# Nanobody substitutions at the interface with ribosome-binding factor A

The target was ribosome-binding factor A from Lentisphaerota, a bacterial protein that assists maturation of the small ribosomal subunit. The site combined charged helical surfaces, exposed leucines on β-strands, neighbouring loops and a partly hydrophobic C-terminal helix.

Target sequence, possibly a single domain: MKNYSRLDRINELLRREIADLLERMDFHLDNCLVTVSEVVASPDLRHAKVYISILGGKQMSQKEKVLHFMETHRHHLQTKIAKDIIMKYTPVLEFVIDDSIEKGDRVLSIISEMEKEQK

Starting nanobody sequence: EVQVVESGGGLVQPGGSLRLSCAASGFGSGSSIEVMGWYRQAPGNQHERVAIISRRGRTIYPDSVKGRFTISRDNAKNTGYLQMNSLKSEDTAVYYCATFIYHAGVGLRIYWGQGTQVTVSS

Here is the predicted structure of the unmutated complex.
């Protein structure tokens, strides 16, 4: 039941491609790293959700800057994907901020406070 | 299972240096370390992020350590390092390594070490 599907392999390829393209594009946020945490393509490959994690910095204003940058360059990314990956369709990308990494930082803080109380 | 192990902590005098190491293991070829980071916790203080480094080598430091601490990684060994120079008493803390590992079919997950004590005292 836990077999990798063709879609899983495409998601891995898309994630790596988008992450590499983002690293090559001249996009900087002060005191933050931006990474692609997951890509989920539709079964027909016409759409893909791209989950983006922001590590460090302030949350609200940086989320808006990241989403604006990604939307501004969506066509460029889709064009590069079409050149670099042989697929029947080039998916239309939707960009989503992934909060799960930020929640992980909070869990560590709680664990550290619990460790202070142990003997 | 994924394991993250820190080493290199200890007692050092002000102005001294230490180098921390963080080794990650227990994952296969369908996984990759995207980000490595060092965090610290001193008694009575909140958790502080002191360095992060991306897979391609981009680094971020807070002002409290910038110019004194250097993070690096060896992707072939799945190992990260924190070089700490010009140490001050306020650097005394437990230092934790965090590894942000992408697993095919699962996504990005965070794994923490157990921590290593760094004590700076005269």

All structures and binding effects described here were computational predictions, not measurements. Residues are numbered sequentially along each chain, without an antibody scheme. Each step modified the nanobody then serving as the current lead, initially the starting design, and was compared with it.

## CDR2, CDR3 and the target's strands

In step 1, Tyr61 to Asn in CDR2 was predicted to be neutral and was not kept. The tyrosine had only grazed target Asn31, and the asparagine found no lasting partner. Binder Arg56 lost its salt bridge with target Asp20, and binder Arg58 disengaged from target Cys32 and Leu33, at no apparent net cost.

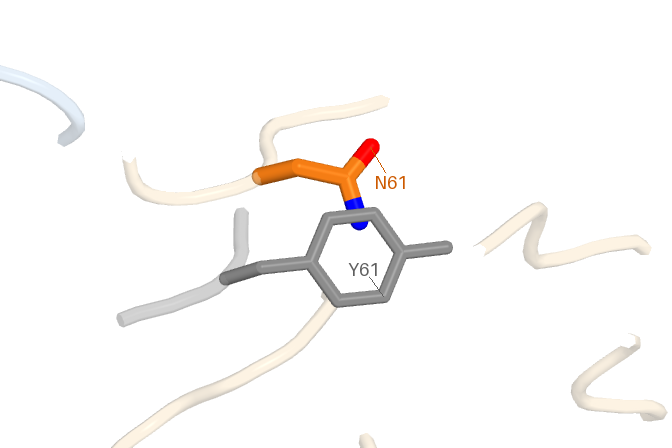
Tyr61 to Asn is shown with the old side chain gray and the new one orange; target residues, blue in close-ups, are too distant to appear here. In every panel, a dashed line is a polar contact in that particular model; the text counts only contacts that most of the models share.

Step 2 combined Arg56 to Met with Leu108 to Phe; predicted affinity was essentially unchanged, so the current lead stood. Methionine lay against target Asp20 and Glu23 without arginine's salt bridge. Phenylalanine still met target Ser37 and Ile101, although the main-chain hydrogen bond to Ser37 disappeared. Neither polar interaction therefore seemed indispensable while the packing remained.

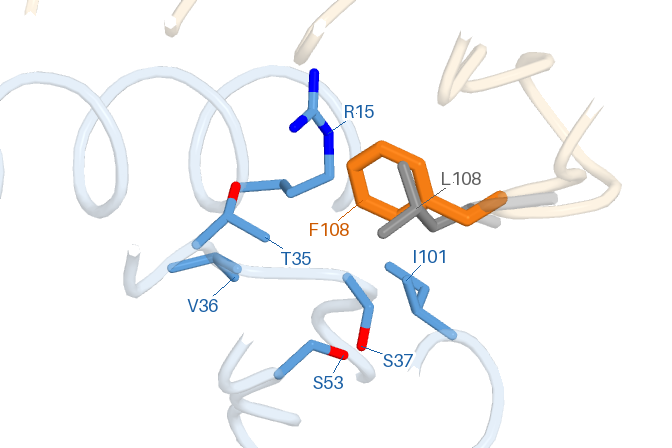
Leu108 to Phe is shown with target Arg15, Thr35, Ser37 and Ile101.

In step 3, Gly105 to Met with Leu108 to Val lowered predicted affinity and was rejected. Gly105 had brushed target Glu12, while binder Leu108 had rested on target Ser37 and Ile101. The variant could not be placed reliably. A shorter side chain at 108 or lost glycine flexibility might have been responsible.

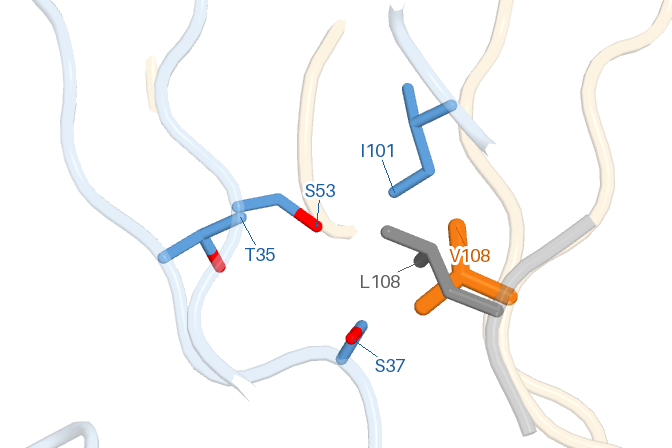
Leu108 to Val is shown with target Thr35, Ser37, Ser53 and Ile101.

Step 4, Ile52 to Val with Ile60 to His, was predicted to be deleterious and was discarded. Ile52 had covered target Leu33 and Leu55, and Ile60 had lain along target Asn31, Cys32 and Leu33. The new binding geometry was uncertain, but both substitutions plausibly reduced hydrophobic coverage of this patch.

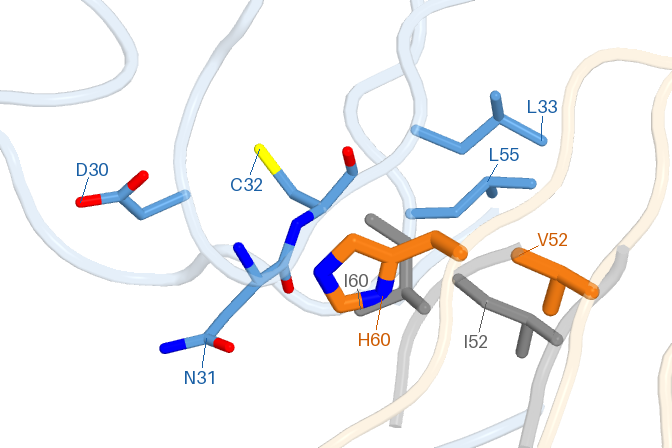
Ile52 to Val and Ile60 to His are shown with target Asn31, Cys32, Leu33 and Leu55.

## CDR3 and the target's N-terminal region

Step 5 changed Ala104 to Ile, and predicted affinity was much higher, making this variant the current lead. Alanine had touched target Tyr4 and Glu12; isoleucine retained both and reached Asp8. Binder Tyr102 also settled against target Glu12, while binder Arg58 lost its hydrogen bond to the target Cys32 backbone. The larger aliphatic group probably filled space beside the aromatic ring and the methylene groups of the acidic residues, illustrating how a charged surface can offer nonpolar packing.

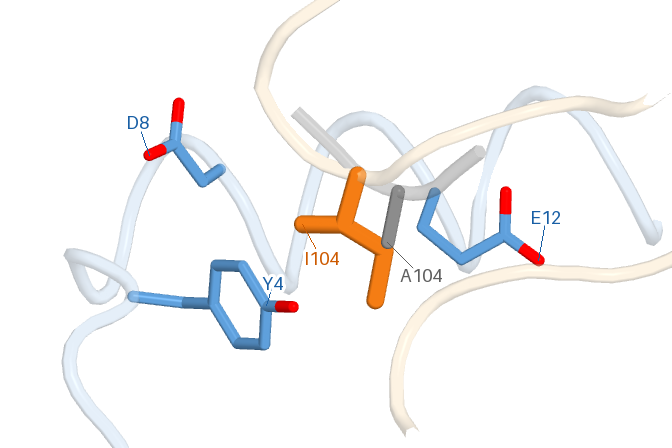
Ala104 to Ile is shown with target Tyr4, Asp8 and Glu12.

## The central patch and adjoining loop

With Ile60 to Thr and Phe100 to Tyr in step 6, the modelled interface improved, and both were carried forward. Threonine stayed on target Asn31 and Cys32 but no longer reached Leu33, while tyrosine preserved the ring's contacts with target Leu55 and Ile101. Binder Arg56 lost its salt bridge to target Asp20. The added hydroxyls may have suited partly exposed positions, but the contacts did not explain the gain or assign it to either substitution.

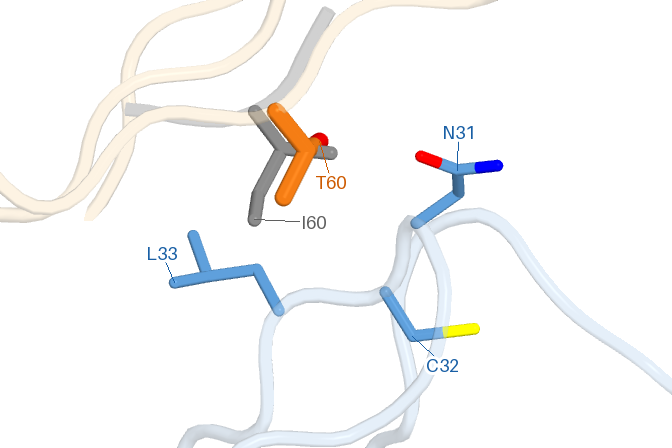
Ile60 to Thr is shown with target Asn31, Cys32 and Leu33.

Arg58 to Lys, in step 7, was predicted to be neutral, and arginine stayed. In the current lead, it donated hydrogen bonds to the backbone of target Glu23 and Phe27 and formed a salt bridge with Asp26. Lysine kept only the Phe27 bond and the packing against target Leu33, suggesting that the wider network added little.

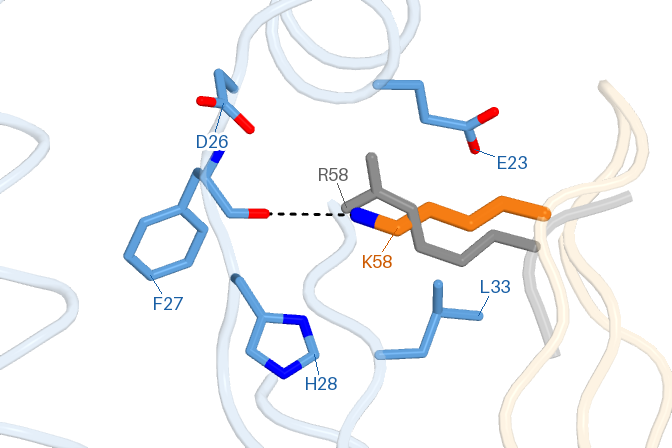
Arg58 to Lys is shown with target Glu23, Asp26, Phe27 and Leu33.

## Along the charged helical face

Step 8 paired Tyr102 to Gln with Ile104 to Asn and was predicted to destabilize the complex greatly; neither was kept. The original side chains had together covered target Tyr4, Asp8, Glu12 and Arg15. No dependable arrangement emerged for the variant, consistent with this surface needing bulky packing groups more than polar amides.

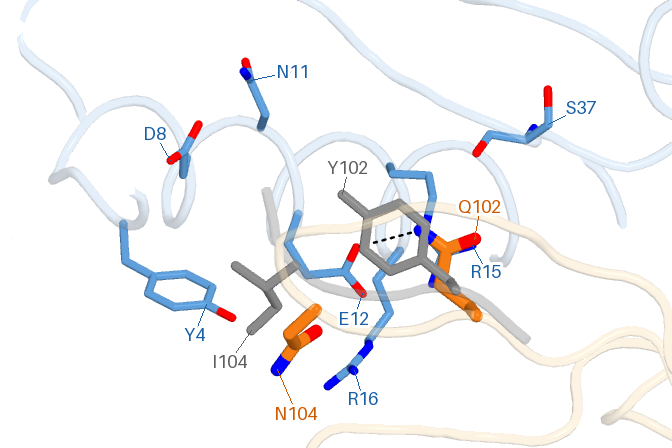
Tyr102 to Gln and Ile104 to Asn are shown with target Tyr4, Asp8, Glu12 and Arg15.

In step 9, Arg56 to Asp with Arg58 to Tyr gave much lower predicted affinity and was rejected. Arg56 had leaned on target Glu23, near the like-charged Arg24, and Arg58 had engaged the adjoining target loop. The variant's placement was unresolved. Removing positive charge and adding a carboxylate near target Asp20, Glu23 and Asp26 may have been electrostatically unfavorable.

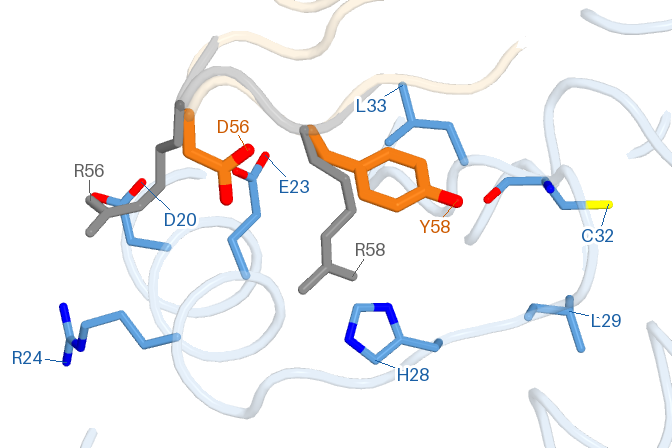
Arg56 to Asp and Arg58 to Tyr are overlaid on the earlier design's pose, with target Asp20, Glu23, Arg24 and Leu33.

Step 10 introduced Ile101 to Asp and Tyr102 to Phe; the modelled interface deteriorated sharply, and the pair was dropped. Binder position 101 had no persistent target contact in either form, phenylalanine still met target Glu12 and Arg15, and the binder Ser29 backbone gained a hydrogen bond to target Tyr4. These contacts left the decline unexplained. The aspartate might have disturbed CDR3, or the tyrosine hydroxyl might have mattered.

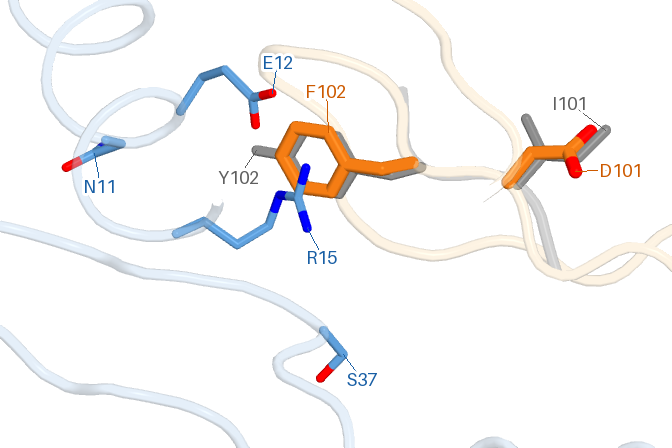
Ile101 to Asp and Tyr102 to Phe are shown with target Asn11, Glu12, Arg15 and Ser37.

Step 11, Arg56 to Leu with Ile110 to Leu, was predicted to be beneficial and became the current lead. Leu56 lay against target Asp20 and Glu23 without placing a positive charge beside Arg24. Binder Ile110 had by then no stable contact, and its replacement only skimmed target Ile101. Binder Arg58 and Trp112 gained packing against target Glu23 and Val107, respectively. Relief of repulsion was plausible but unproven, since neither substitution was isolated and uncharged Met56 had been part of a neutral pair.

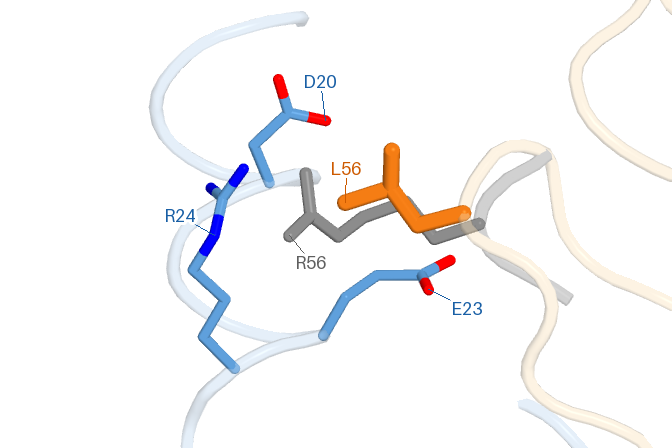
Arg56 to Leu is shown with target Asp20, Glu23 and Arg24.

For Ser54 to Lys with Leu56 to Tyr, in step 12, predicted affinity was far lower, and the current lead was retained. Lysine replaced serine's hydrogen bond to target Glu23 with a salt bridge and reached Leu33 and the Val34 backbone. Tyrosine hydrogen-bonded to target Asp20 but left Glu23. Despite new framework contacts with target Ser109 and Ser112, binder Ile52, Arg58 and Trp112 separated from target Leu55, Leu33 and Val107, respectively. The bulkier pair may have gained polar interactions at the expense of more valuable hydrophobic packing.

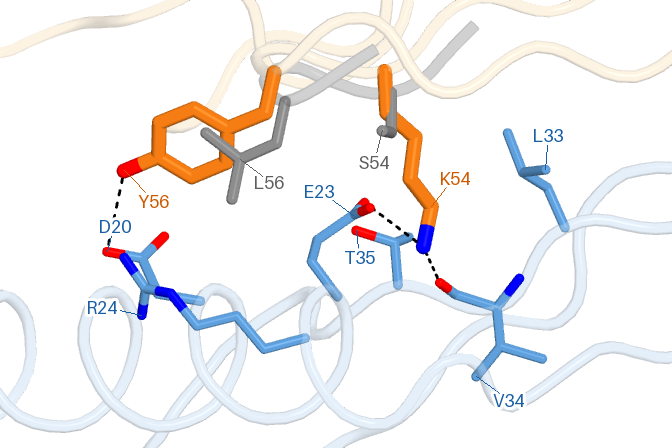
Ser54 to Lys and Leu56 to Tyr are shown with target Asp20, Glu23, Leu33 and Val34.

## The hydrophobic centre and its rim

Step 13 changed Tyr100 to His, which was predicted to destabilize the complex and was not adopted. Tyrosine had spanned target Leu55 and Ile101, whereas histidine reached only Leu55. Packing of binder His47 on target Leu108, and of binder Arg58 on target Glu23, also lapsed. The smaller, more polar ring apparently bridged this hydrophobic surface less well.

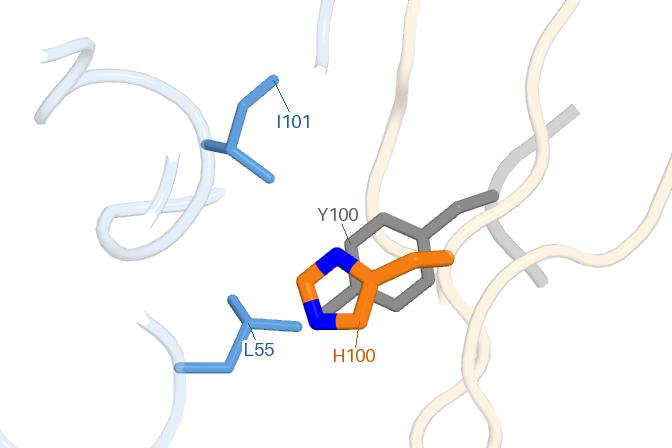
Tyr100 to His is shown with target Leu55 and Ile101.

In step 14, Ile33 to Val with Arg58 to Lys left predicted affinity about the same, and neither was retained. Binder position 33 had no lasting target partner before or after. Lysine held target Leu33 and the Phe27 backbone but gave up arginine's contacts with Glu23 and Met25. Elsewhere, binder Glu34 gained a salt bridge with target Arg16, and binder Arg49 met target Gly56.

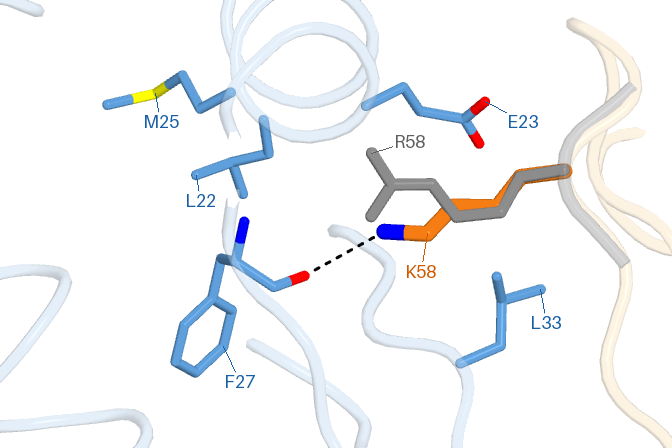
Arg58 to Lys is shown with target Glu23, Met25, Phe27 and Leu33.

Step 15 made Arg58 to Lys alone, which was predicted to be neutral and left the current lead in place. Lysine again kept target Phe27 and Leu33, while binder His47 lost its packing on target Leu108. Either long, cationic side chain appeared adequate here.

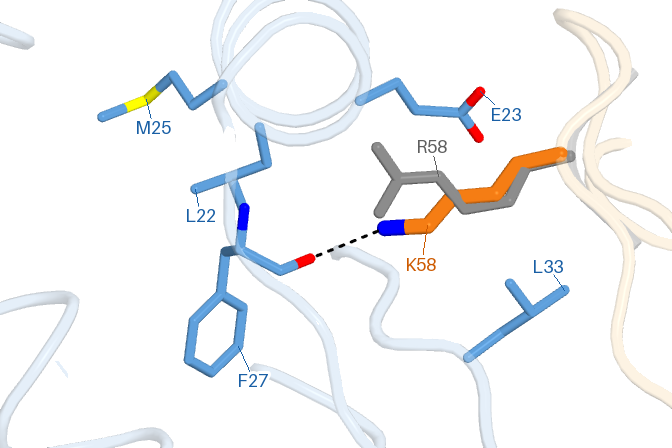
Arg58 to Lys is shown beside target Leu22, Glu23, Met25, Phe27 and Leu33.

Step 16 combined Ile52 to Val with Gly105 to Ile, a pair predicted to be strongly deleterious and set aside. Valine retained target Leu33 but fell short of Leu55. Ile105 reached target Tyr4 and Asp8, where glycine had only grazed Asp8, but binder Ile104 lost that aspartate and binder Trp112 lost target Val107. Thinner central packing or crowding in CDR3 could each have contributed.

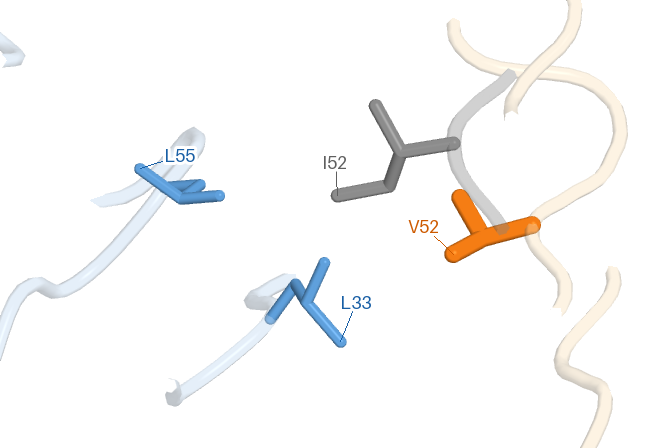
Ile52 to Val is shown with target Leu33 and Leu55.

## Around target Glu12 and Arg15

With Tyr102 to Leu and Leu110 to Ile in step 17, the modelled interface deteriorated markedly, so both were discarded. Leu102 kept target Arg15 but lost Glu12, and position 110 exchanged a marginal contact with target Ile101 for one with Asp105. Binder Trp112 left target Val107, although binder Glu34 gained a salt bridge with target Arg16. Because earlier leads had carried Ile110, loss of the aromatic ring seemed the likelier cause, though it was not isolated.

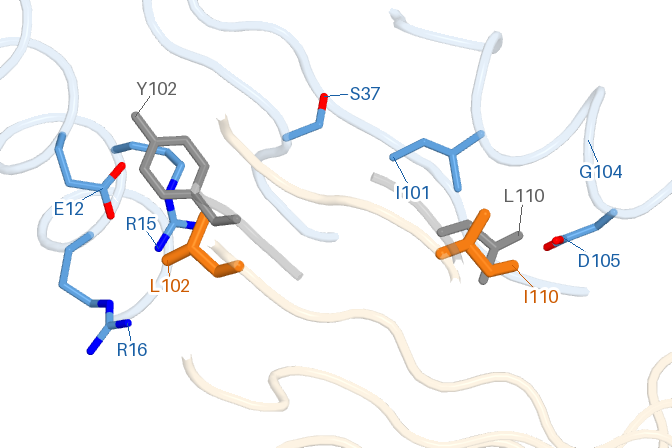
Tyr102 to Leu and Leu110 to Ile are shown with target Glu12, Arg15, Ile101 and Asp105.

In step 18, Glu34 to Lys with Ile104 to Lys greatly lowered predicted affinity and was rejected. Glu34 had formed a salt bridge with target Arg15, and Ile104 had nestled against target Tyr4, Asp8 and Glu12. The variant had no trustworthy modelled orientation. Charge reversal beside Arg15 and loss of isoleucine's packing may have outweighed any attraction between Lys104 and the nearby acids.

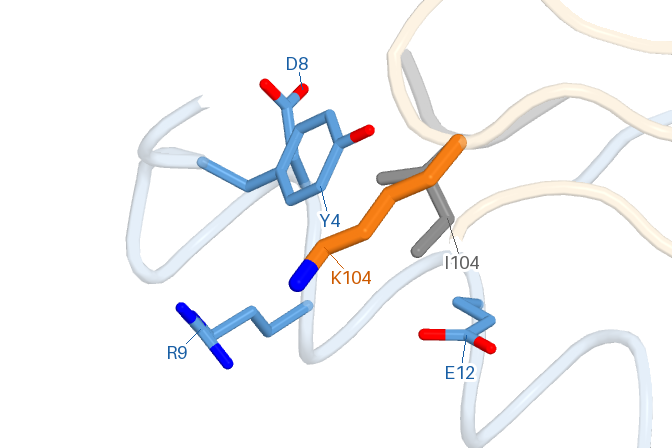
Ile104 to Lys is overlaid on the earlier design's pose, with target Tyr4, Asp8, Arg9 and Glu12.

## The whole interface

The best design was the lead from step 11, carrying Arg56 to Leu, Ile60 to Thr, Phe100 to Tyr, Ala104 to Ile and Ile110 to Leu. Its interface was modelled with confidence, and its predicted affinity was much higher than that of the starting nanobody.

Final sequence: EVQVVESGGGLVQPGGSLRLSCAASGFGSGSSIEVMGWYRQAPGNQHERVAIISRLGRTTYPDSVKGRFTISRDNAKNTGYLQMNSLKSEDTAVYYCATYIYHIGVGLRLYWGQGTQVTVSS

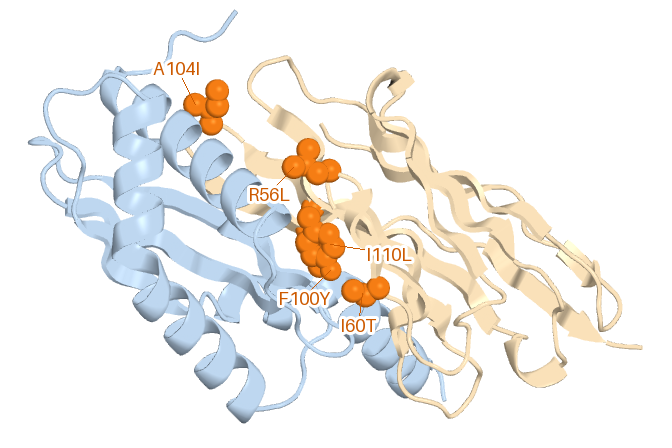
The final complex is shown with the target pale blue, the binder pale orange and the side chains that differ from the start as orange spheres.

Against this target, the predictions favored well-fitted nonpolar packing over additional polar contacts. The clearest preferences, each isolated by a single substitution, were isoleucine over alanine at binder position 104, against target Tyr4, Asp8 and Glu12, and tyrosine over histidine at 100, across target Leu55 and Ile101. Paired substitutions supported keeping binder Tyr102 against target Glu12 and Arg15, Ile52 over target Leu33 and Leu55, and acidic Glu34 opposite target Arg15.

The models allowed more latitude elsewhere on the binder: leucine, methionine or arginine at 56, arginine or lysine at 58, threonine or isoleucine at 60, and leucine or phenylalanine at 108. Changes disfavored in the predictions, although only tested in pairs, included polar or charged residues at 104, replacement of Gly105, shortening of 52 or 108 to valine, aspartate at 56 or 101, and added bulk at both 54 and 56.